Changing a nanobody against an HTH hxlR-type domain-containing protein, one mutant at a time

The target is an HTH hxlR-type domain-containing protein, and the binder is a nanobody. Both are numbered sequentially along the chains shown.

Target sequence: MDDRWSLHIVRALAFGAARYTAILRAVGSPRDVLAARLRSLTDAGVVRAVPGEGRPAGYELTSKGRDLAQVILVLKKWGDLYGDPDMQRLEIFHDDCGHEFVAELHCRACGRGLVPGSLSTASETEAPGRLDVNL

Starting nanobody: QVQLQESGGGLVQAGGSLRLSCAASGRTSGLFAMAWFRQTPGKEREFVAAINLNDGDTLYADSVKGRLTISRGNAKNTVSLQMNVLKPDDTAVYYCAALDLGLFWYRWYWGQGTQVTVSS

Modelled complex:
């Protein structure tokens, strides 16, 4: 199991929590666990503290953290379809249109969705020092 | 699966006390909270009290504040409901519940219930 609290913090910030107490309420972890995870996420560049008087005014996602939030929403789509069928799902609504929000992947360049078999990687040079031995 | 084992129900005079207990077993690693609900015939099941298993924070229905206390037991994933100054209106079937809460997915598990009867 990865650190479930870290993903819950990213979710809480993505849904508008900002002050420490709001994050704590949304995540429901012990205070010392939340504090340690916020430090770890800050060190990883996922969140940053918002300056305040003496103590941080709150926390926010960096660009890295906002991109991670998008990954989590794609994970939700997968989990809704293929996860444990005995689990109920939390519904997310898009405030702009009022419909249920479902994350989908599209190519940034052409706008088309992901099609199986339509992806490739560039070739890589073989690792240095490997000898090619032919029969 | 999570199984809930309730105990401690029974008959008690008004003004008396009872202590309900509930233990969760099985696949409990995802449990976030445990709670008590109650139901009288012909009415909807109503929330009584809940406790966060990670930090011990509690929540109570207004109708029971100051009289009923939820707490975590000594054993992991065990909770109790201390019920004091019982009234005839507290007569109900009391259900233990457990919430398995993931990032975007959840499930409530329910016990079979235990009868509490408060005589006037």

All structures and outcomes here are computed, not measured: each predicted change in binding reflects how a structure prediction model rates the variant's interface.

Q: Trp105 and Tyr106 are neighbours in the nanobody's CDR3 loop. How does the mutant Trp105Tyr + Tyr106Ser compare with the starting design?

A: Its predicted affinity falls. In the starting design, Trp105 lies against the target's Leu75, Lys76, Gly79, Met87 and Arg89 and hydrogen-bonds to Asp80. Tyr106 hydrogen-bonds with the target's Gln88, partly backbone to backbone, and covers Gln88, Arg89 and Leu90. Neither new side chain is placed reliably. Both are smaller than the originals, so lost contact surface is a plausible reason, but the two changes can't be separated.

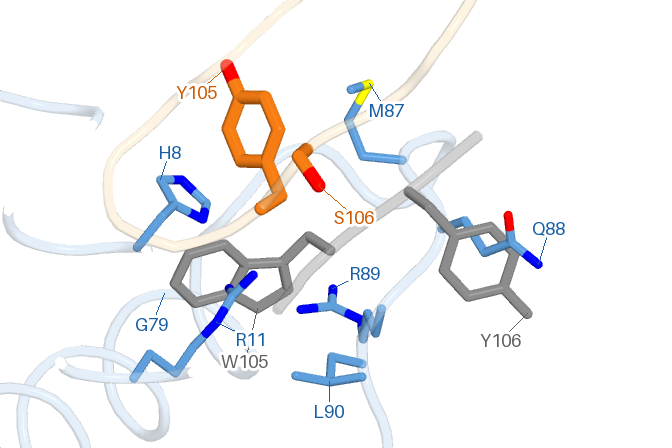
Trp105Tyr + Tyr106Ser near the target's Met87, Gln88 and Arg89, with the old side chains in gray, the new ones in orange and the target's residues in blue. These views use one predicted model apiece and draw its polar contacts as dashes; some don't hold up in repeat predictions, and the text doesn't count them.

Q: Phe32 is in CDR1, well apart from Tyr106 in sequence. What does the mutant Phe32Met + Tyr106Gln do?

A: It scores below the starting design, which remains the best design so far. Phe32 rests against the target's Gly28, while Tyr106 makes the Gln88, Arg89 and Leu90 contacts already described. The model doesn't settle on a position for either replacement. Glutamine is polar but has no aromatic ring, which may leave Arg89 and Leu90 less well covered.

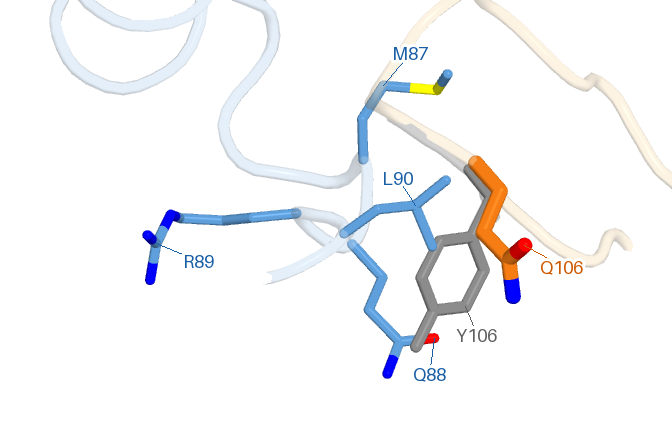
Tyr106Gln beside the target's Met87, Gln88, Arg89 and Leu90.

Q: Phe104 is another CDR3 aromatic. What if it changes together with Phe32, as Phe32Val + Phe104Gln?

A: The predicted effect is negative, and the starting design stays in place. Phe104 sits against the target's Arg11, Ile72, Lys76 and Ile92, and its backbone pairs with that of Leu90. Phe32 again touches Gly28. The new side chains have no dependable placement, so their contacts can't be read. A likely factor is that polar glutamine suits the nonpolar surface of Ile72 and Ile92 less well than phenylalanine does.

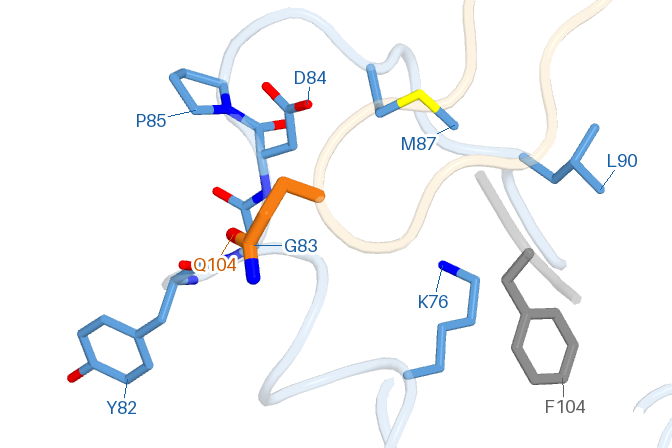
Phe104Gln, laid onto the earlier design's pose, near the target's Lys76, Met87 and Leu90.

Q: Leu101 is in CDR3, where its backbone hydrogen-bonds to the target's Arg4. How does the mutant Leu101Arg + Tyr106Trp fare?

A: It is predicted to bind much more tightly, and both changes are carried forward. The Arg101 side chain hydrogen-bonds to the backbone of the target's Ala26 and Val27, in place of the old bond to Arg4. Trp106 keeps every contact Tyr106 had. Elsewhere, Asp55 now meets Pro30 and Phe104 reaches Leu90. Arginine's polar, charged side chain can make hydrogen bonds that leucine's cannot, which may help, though the gain belongs to the pair.

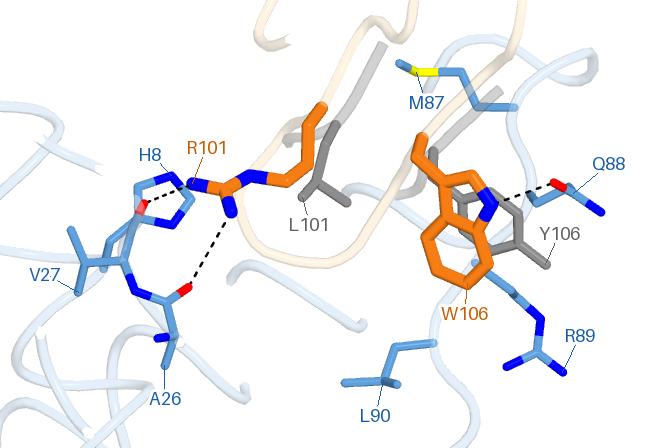
Leu101Arg + Tyr106Trp near the target's Ala26, Val27, Gln88 and Arg89.

Q: Arg107 is at the far end of the CDR3 contact region. Starting from the best design so far, what does Phe32Tyr + Arg107Phe do?

A: It ranks far lower, so the best design so far is unchanged. Arg107 forms a salt bridge with the target's Asp86 and also lies along Met87, while Phe32 touches Gly28. Neither new side chain is modelled with confidence. Phenylalanine has no charge and cannot form that salt bridge, which probably contributes to the drop.

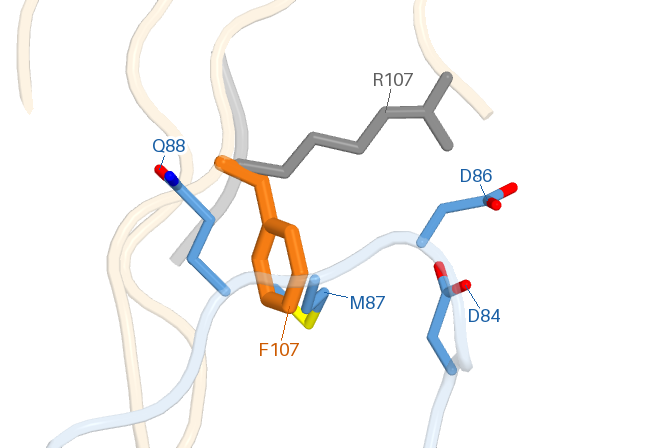
Arg107Phe, laid onto the earlier design's pose, near the target's Asp84, Asp86 and Met87.

Q: What happens when position 105 becomes charged and position 106 returns to tyrosine, as Trp105Arg + Trp106Tyr?

A: Predicted affinity falls sharply, and both tryptophans stay. The contacts are not simply lost. Arg105 forms a salt bridge with the target's Asp80 and hydrogen-bonds to the backbone of Gly79, Asp84 and Met87, but it no longer covers Leu75 or Lys76. Tyr106 keeps its hydrogen bonds with Gln88 but leaves Arg89 and Leu90. Phe104 gains contact with Phe15. The loss of broad aromatic surface may outweigh the new polar contacts.

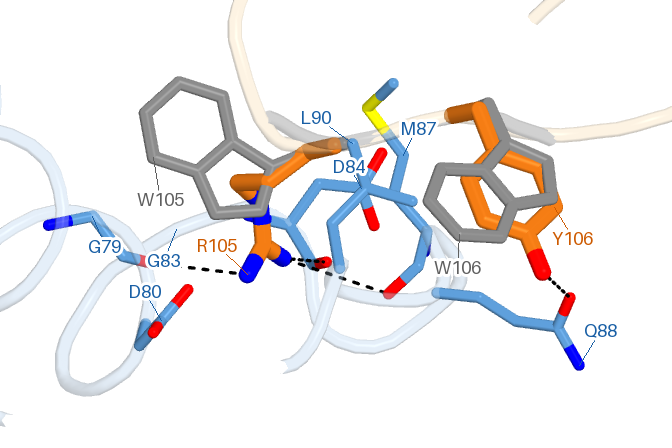
Trp105Arg + Trp106Tyr near the target's Gly79, Asp80, Met87 and Gln88.

Q: Asn52 is in CDR2 and Leu103 is in the middle of CDR3. How does the mutant Asn52His + Leu103Phe compare?

A: It is predicted to bind much more weakly and is not kept. The Asn52 side chain hydrogen-bonds to the backbone of the target's Gly28. Leu103 sits among Leu7, His8, Arg11 and Ile72, with its own backbone hydrogen-bonded to Arg11. No trustworthy position emerges for His52 or Phe103. Both are bulkier than what they replace, so a poorer fit is possible, but the model doesn't show one.

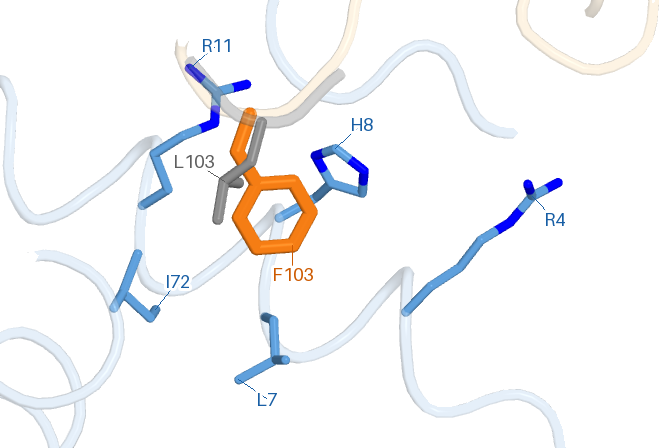
Leu103Phe near the target's Leu7, His8, Arg11 and Ile72.

Q: The nanobody's own Ser29 is in CDR1, and Asp55 is in CDR2. What is the effect of Ser29Thr + Asp55Val?

A: The mutant scores below the best design so far, which is retained. Thr29 keeps the backbone hydrogen bond to the target's Arg4 that Ser29 makes. Val55 moves from the target's Pro30 to the target's Ser29. Nonpolar valine beside a polar serine may be a poorer match, but these modest shifts don't fully explain the result.

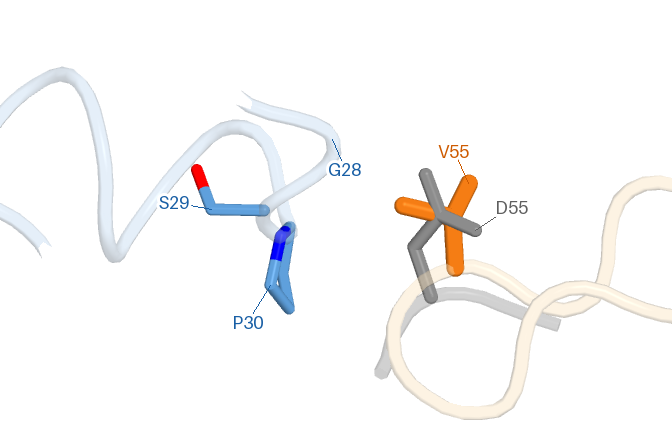
Asp55Val near the target's Gly28, Ser29 and Pro30.

Q: Asp100 is at the start of the CDR3 contacts. What if it changes along with Phe104, as Asp100Phe + Phe104Trp?

A: The predicted effect is strongly negative, and neither change is adopted. Asp100 lies against the target's Met87. Phe104 touches Arg11, Ile72, Lys76, Leu90 and Ile92, and keeps its backbone pairing with Leu90. The new side chains are not placed reliably. Tryptophan is aromatic too, but larger than phenylalanine, so it may not fit the same space.

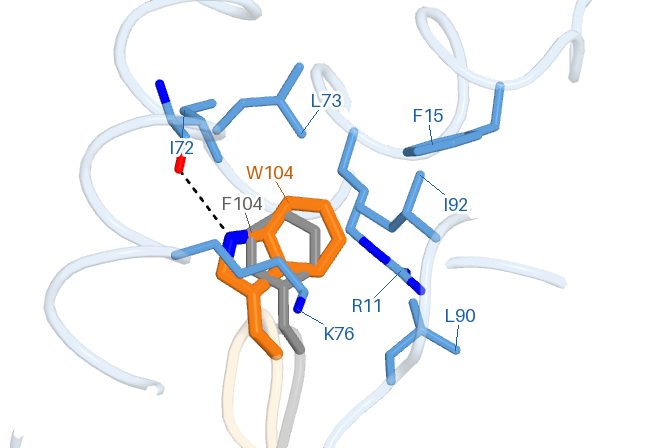
Phe104Trp near the target's Arg11, Ile72, Lys76 and Leu90.

Q: Positions 29 and 103 can also change together. How does Ser29Gly + Leu103Met do?

A: It ranks far below the best design so far, which stands. Met103 keeps all of Leu103's contacts, including the backbone hydrogen bond to the target's Arg11. Gly29, however, has only a marginal contact with Arg4, and Arg101 loses its hydrogen bond to the backbone of Val27. Asn54 gains one to the backbone of Gly28, and Phe104 meets Phe15. The lost hydrogen bonds may matter, but they hardly account for so large a drop.

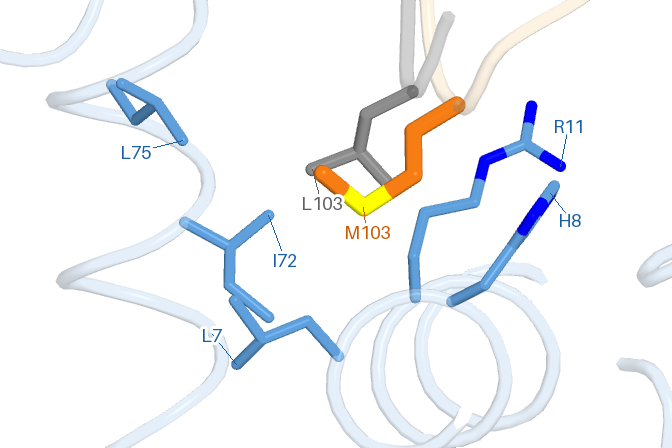
Leu103Met near the target's Leu7, His8, Arg11 and Ile72.

Q: Asn54 is in CDR2, and Gly102 is in CDR3. What does the mutant Asn54Tyr + Gly102Arg do?

A: Predicted affinity rises, and both changes join the best design so far. Asn54 lies against the target's Trp5 and Pro30; Tyr54 keeps both contacts and adds a hydrogen bond to Arg4. Gly102 only grazes His8, whereas Arg102 lies along Met87. Both new side chains are larger and reach more of the target, a plausible reason for the gain, though the shares can't be divided.

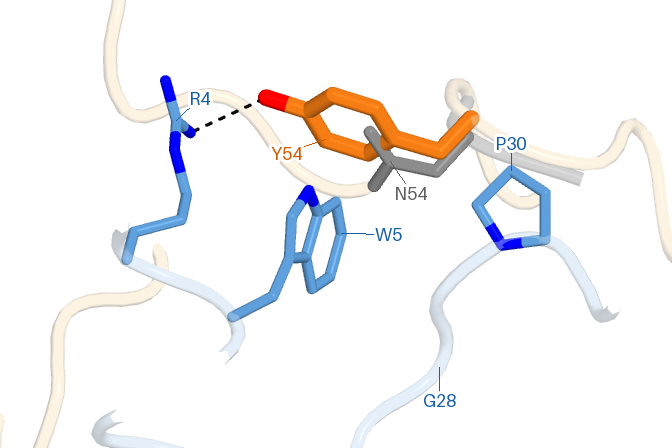
Asn54Tyr near the target's Arg4, Trp5, Gly28 and Pro30.

Q: Phe104 and Arg107 both contact the target from CDR3. How does the mutant Phe104Thr + Arg107His compare?

A: It scores far below the best design so far and is dropped. Phe104 covers the target's Arg11, Ile72, Lys76 and Leu90, and Arg107 holds its salt bridge with Asp86 beside Met87. The model gives no dependable position for Thr104 or His107. Threonine is smaller and has no aromatic ring, so lost coverage is a reasonable inference.

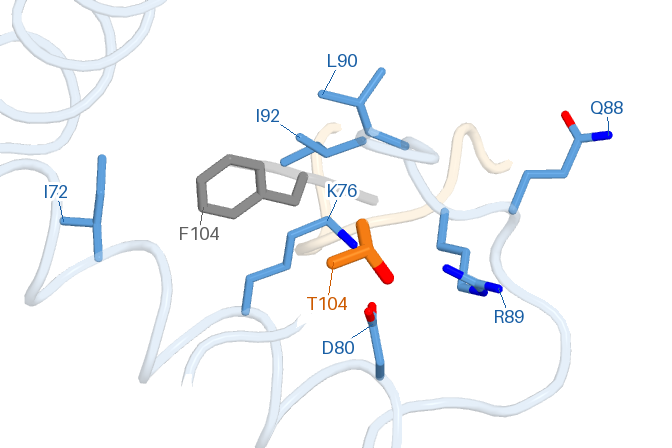
Phe104Thr, laid onto the earlier design's pose, near the target's Ile72, Lys76 and Leu90.

Q: Two acidic residues change next: Asp55 in CDR2 and Asp100 in CDR3. What does Asp55Asn + Asp100Glu do?

A: The mutant ranks higher, and both changes are carried forward. The Asn55 side chain hydrogen-bonds to the backbone of the target's Gly28 and Ser29 and rests against Ser29, where Asp55 only touched Pro30. Glu100 keeps the contact with Met87. Arg101 also comes to lie against His8. The new hydrogen bonds are the clearest visible gain and probably help, but no variant tests either change alone.

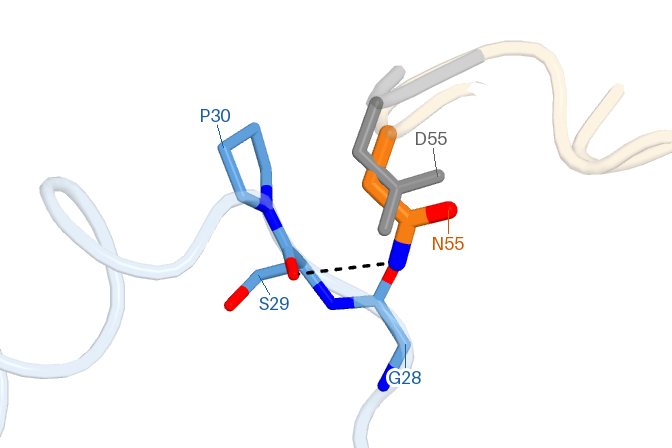
Asp55Asn near the target's Gly28, Ser29 and Pro30.

Q: What if Arg102 becomes nonpolar and Phe104 shrinks, as Arg102Ile + Phe104Ala?

A: The mutant is predicted to bind much more weakly. Ile102 still meets the target's Met87. Ala104 keeps Lys76, Leu90 and the backbone pairing, but loses Arg11 and Ile72. Around them, Leu103 loses its contacts with His8 and Arg11, including the backbone hydrogen bond. Arg101 comes near Arg11, a like charge, while Arg107 gains a salt bridge with Asp84. Alanine's small size probably leaves the surface under position 104 poorly covered.

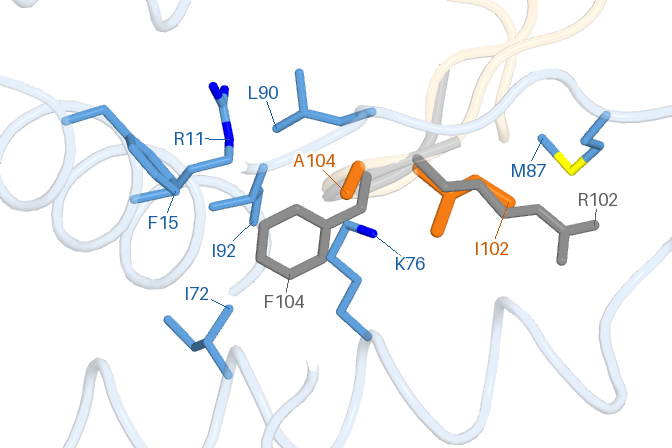
Arg102Ile + Phe104Ala near the target's Arg11, Ile72, Met87 and Leu90.

Q: The same alanine can be paired with an aromatic at position 102. How does Arg102Trp + Phe104Ala fare?

A: Its score is again far below that of the best design so far, which is kept. Trp102 leaves the target's Met87 for Leu75. Ala104 again loses Arg11 and Ile72. Arg101 and Leu103 no longer lie against His8, although Leu103's backbone now hydrogen-bonds to it. Trp105 gains Leu75, and Arg107 gains a salt bridge with Asp84. These gains don't offset the drop, and the shrunken side chain at 104 is again a likely contributor.

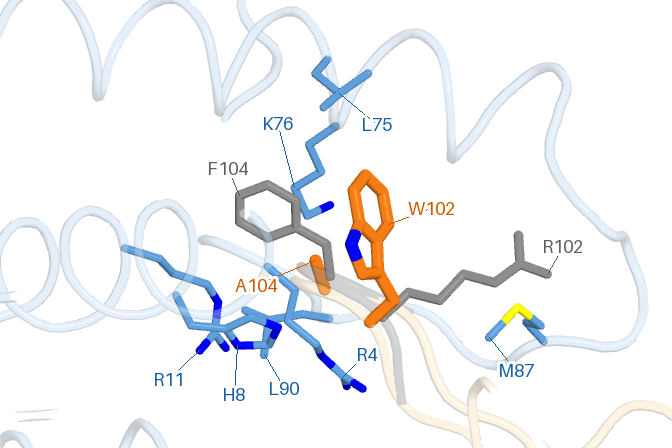
Arg102Trp + Phe104Ala near the target's Arg11, Leu75, Lys76 and Met87.

Q: Arg101 and Trp105 are both in CDR3. What does the mutant Arg101Ser + Trp105Met do?

A: Predicted affinity drops by a large margin, and neither change is kept. Arg101 lies against the target's His8 and hydrogen-bonds to the backbone of Val27; Ser101 has only a backbone hydrogen bond to Arg4. Met105 keeps Met87 and Arg89 but loses Lys76, Gly79 and the hydrogen bond to Asp80. Both replacements are smaller, and methionine is not aromatic, which fits the lost contacts.

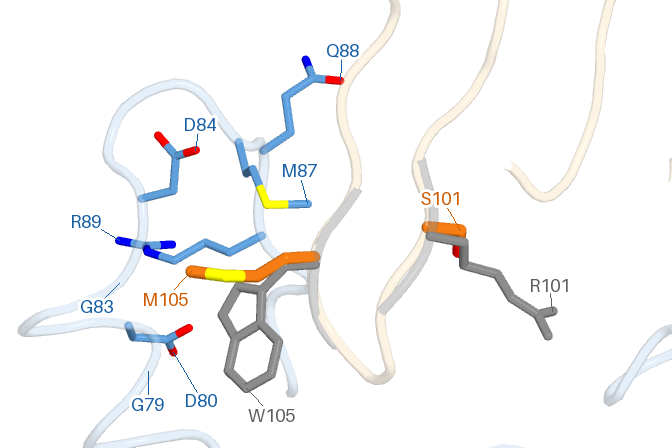
Arg101Ser + Trp105Met near the target's Asp80, Met87 and Arg89.

The best design overall is the one carrying Leu101Arg + Tyr106Trp + Asn54Tyr + Gly102Arg + Asp55Asn + Asp100Glu. It ranks far above the starting nanobody, and its interface is modelled with confidence.

Final nanobody: QVQLQESGGGLVQAGGSLRLSCAASGRTSGLFAMAWFRQTPGKEREFVAAINLYNGDTLYADSVKGRLTISRGNAKNTVSLQMNVLKPDDTAVYYCAALERRLFWWRWYWGQGTQVTVSS

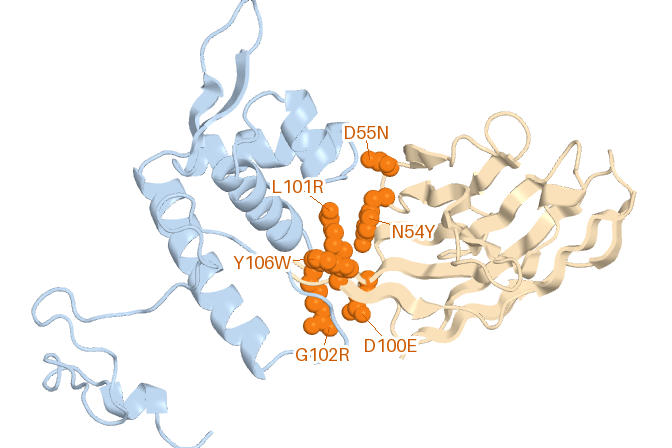
The whole final complex, with the target in pale blue, the nanobody in pale orange and the side chains that differ from the start as orange spheres.

What does this target want from a binder? The predictions favor a CDR3 that carries most of the interface. They favor phenylalanine at 104, over Arg11, Ile72, Lys76 and Leu90: glutamine, tryptophan, threonine and alanine all come with losses. They favor tryptophan at 105, where tyrosine, arginine and methionine do worse, and a large aromatic at 106. Leucine is favored at 103, and arginine at 107, facing Asp86. Arginine at 101 suits the exposed backbone near Val27, and arginine at 102 and glutamate at 100 both meet Met87.

In the other loops, the predictions favor keeping Ser29, Phe32 and Asn52, with tyrosine at 54 and a hydrogen-bonding asparagine at 55. What to avoid is shrinking the CDR3 aromatics, removing the charge at 107, or trusting a new salt bridge to replace lost aromatic cover. Every mutant here combines two changes, so each of these lessons is a lead to test singly, not a settled rule.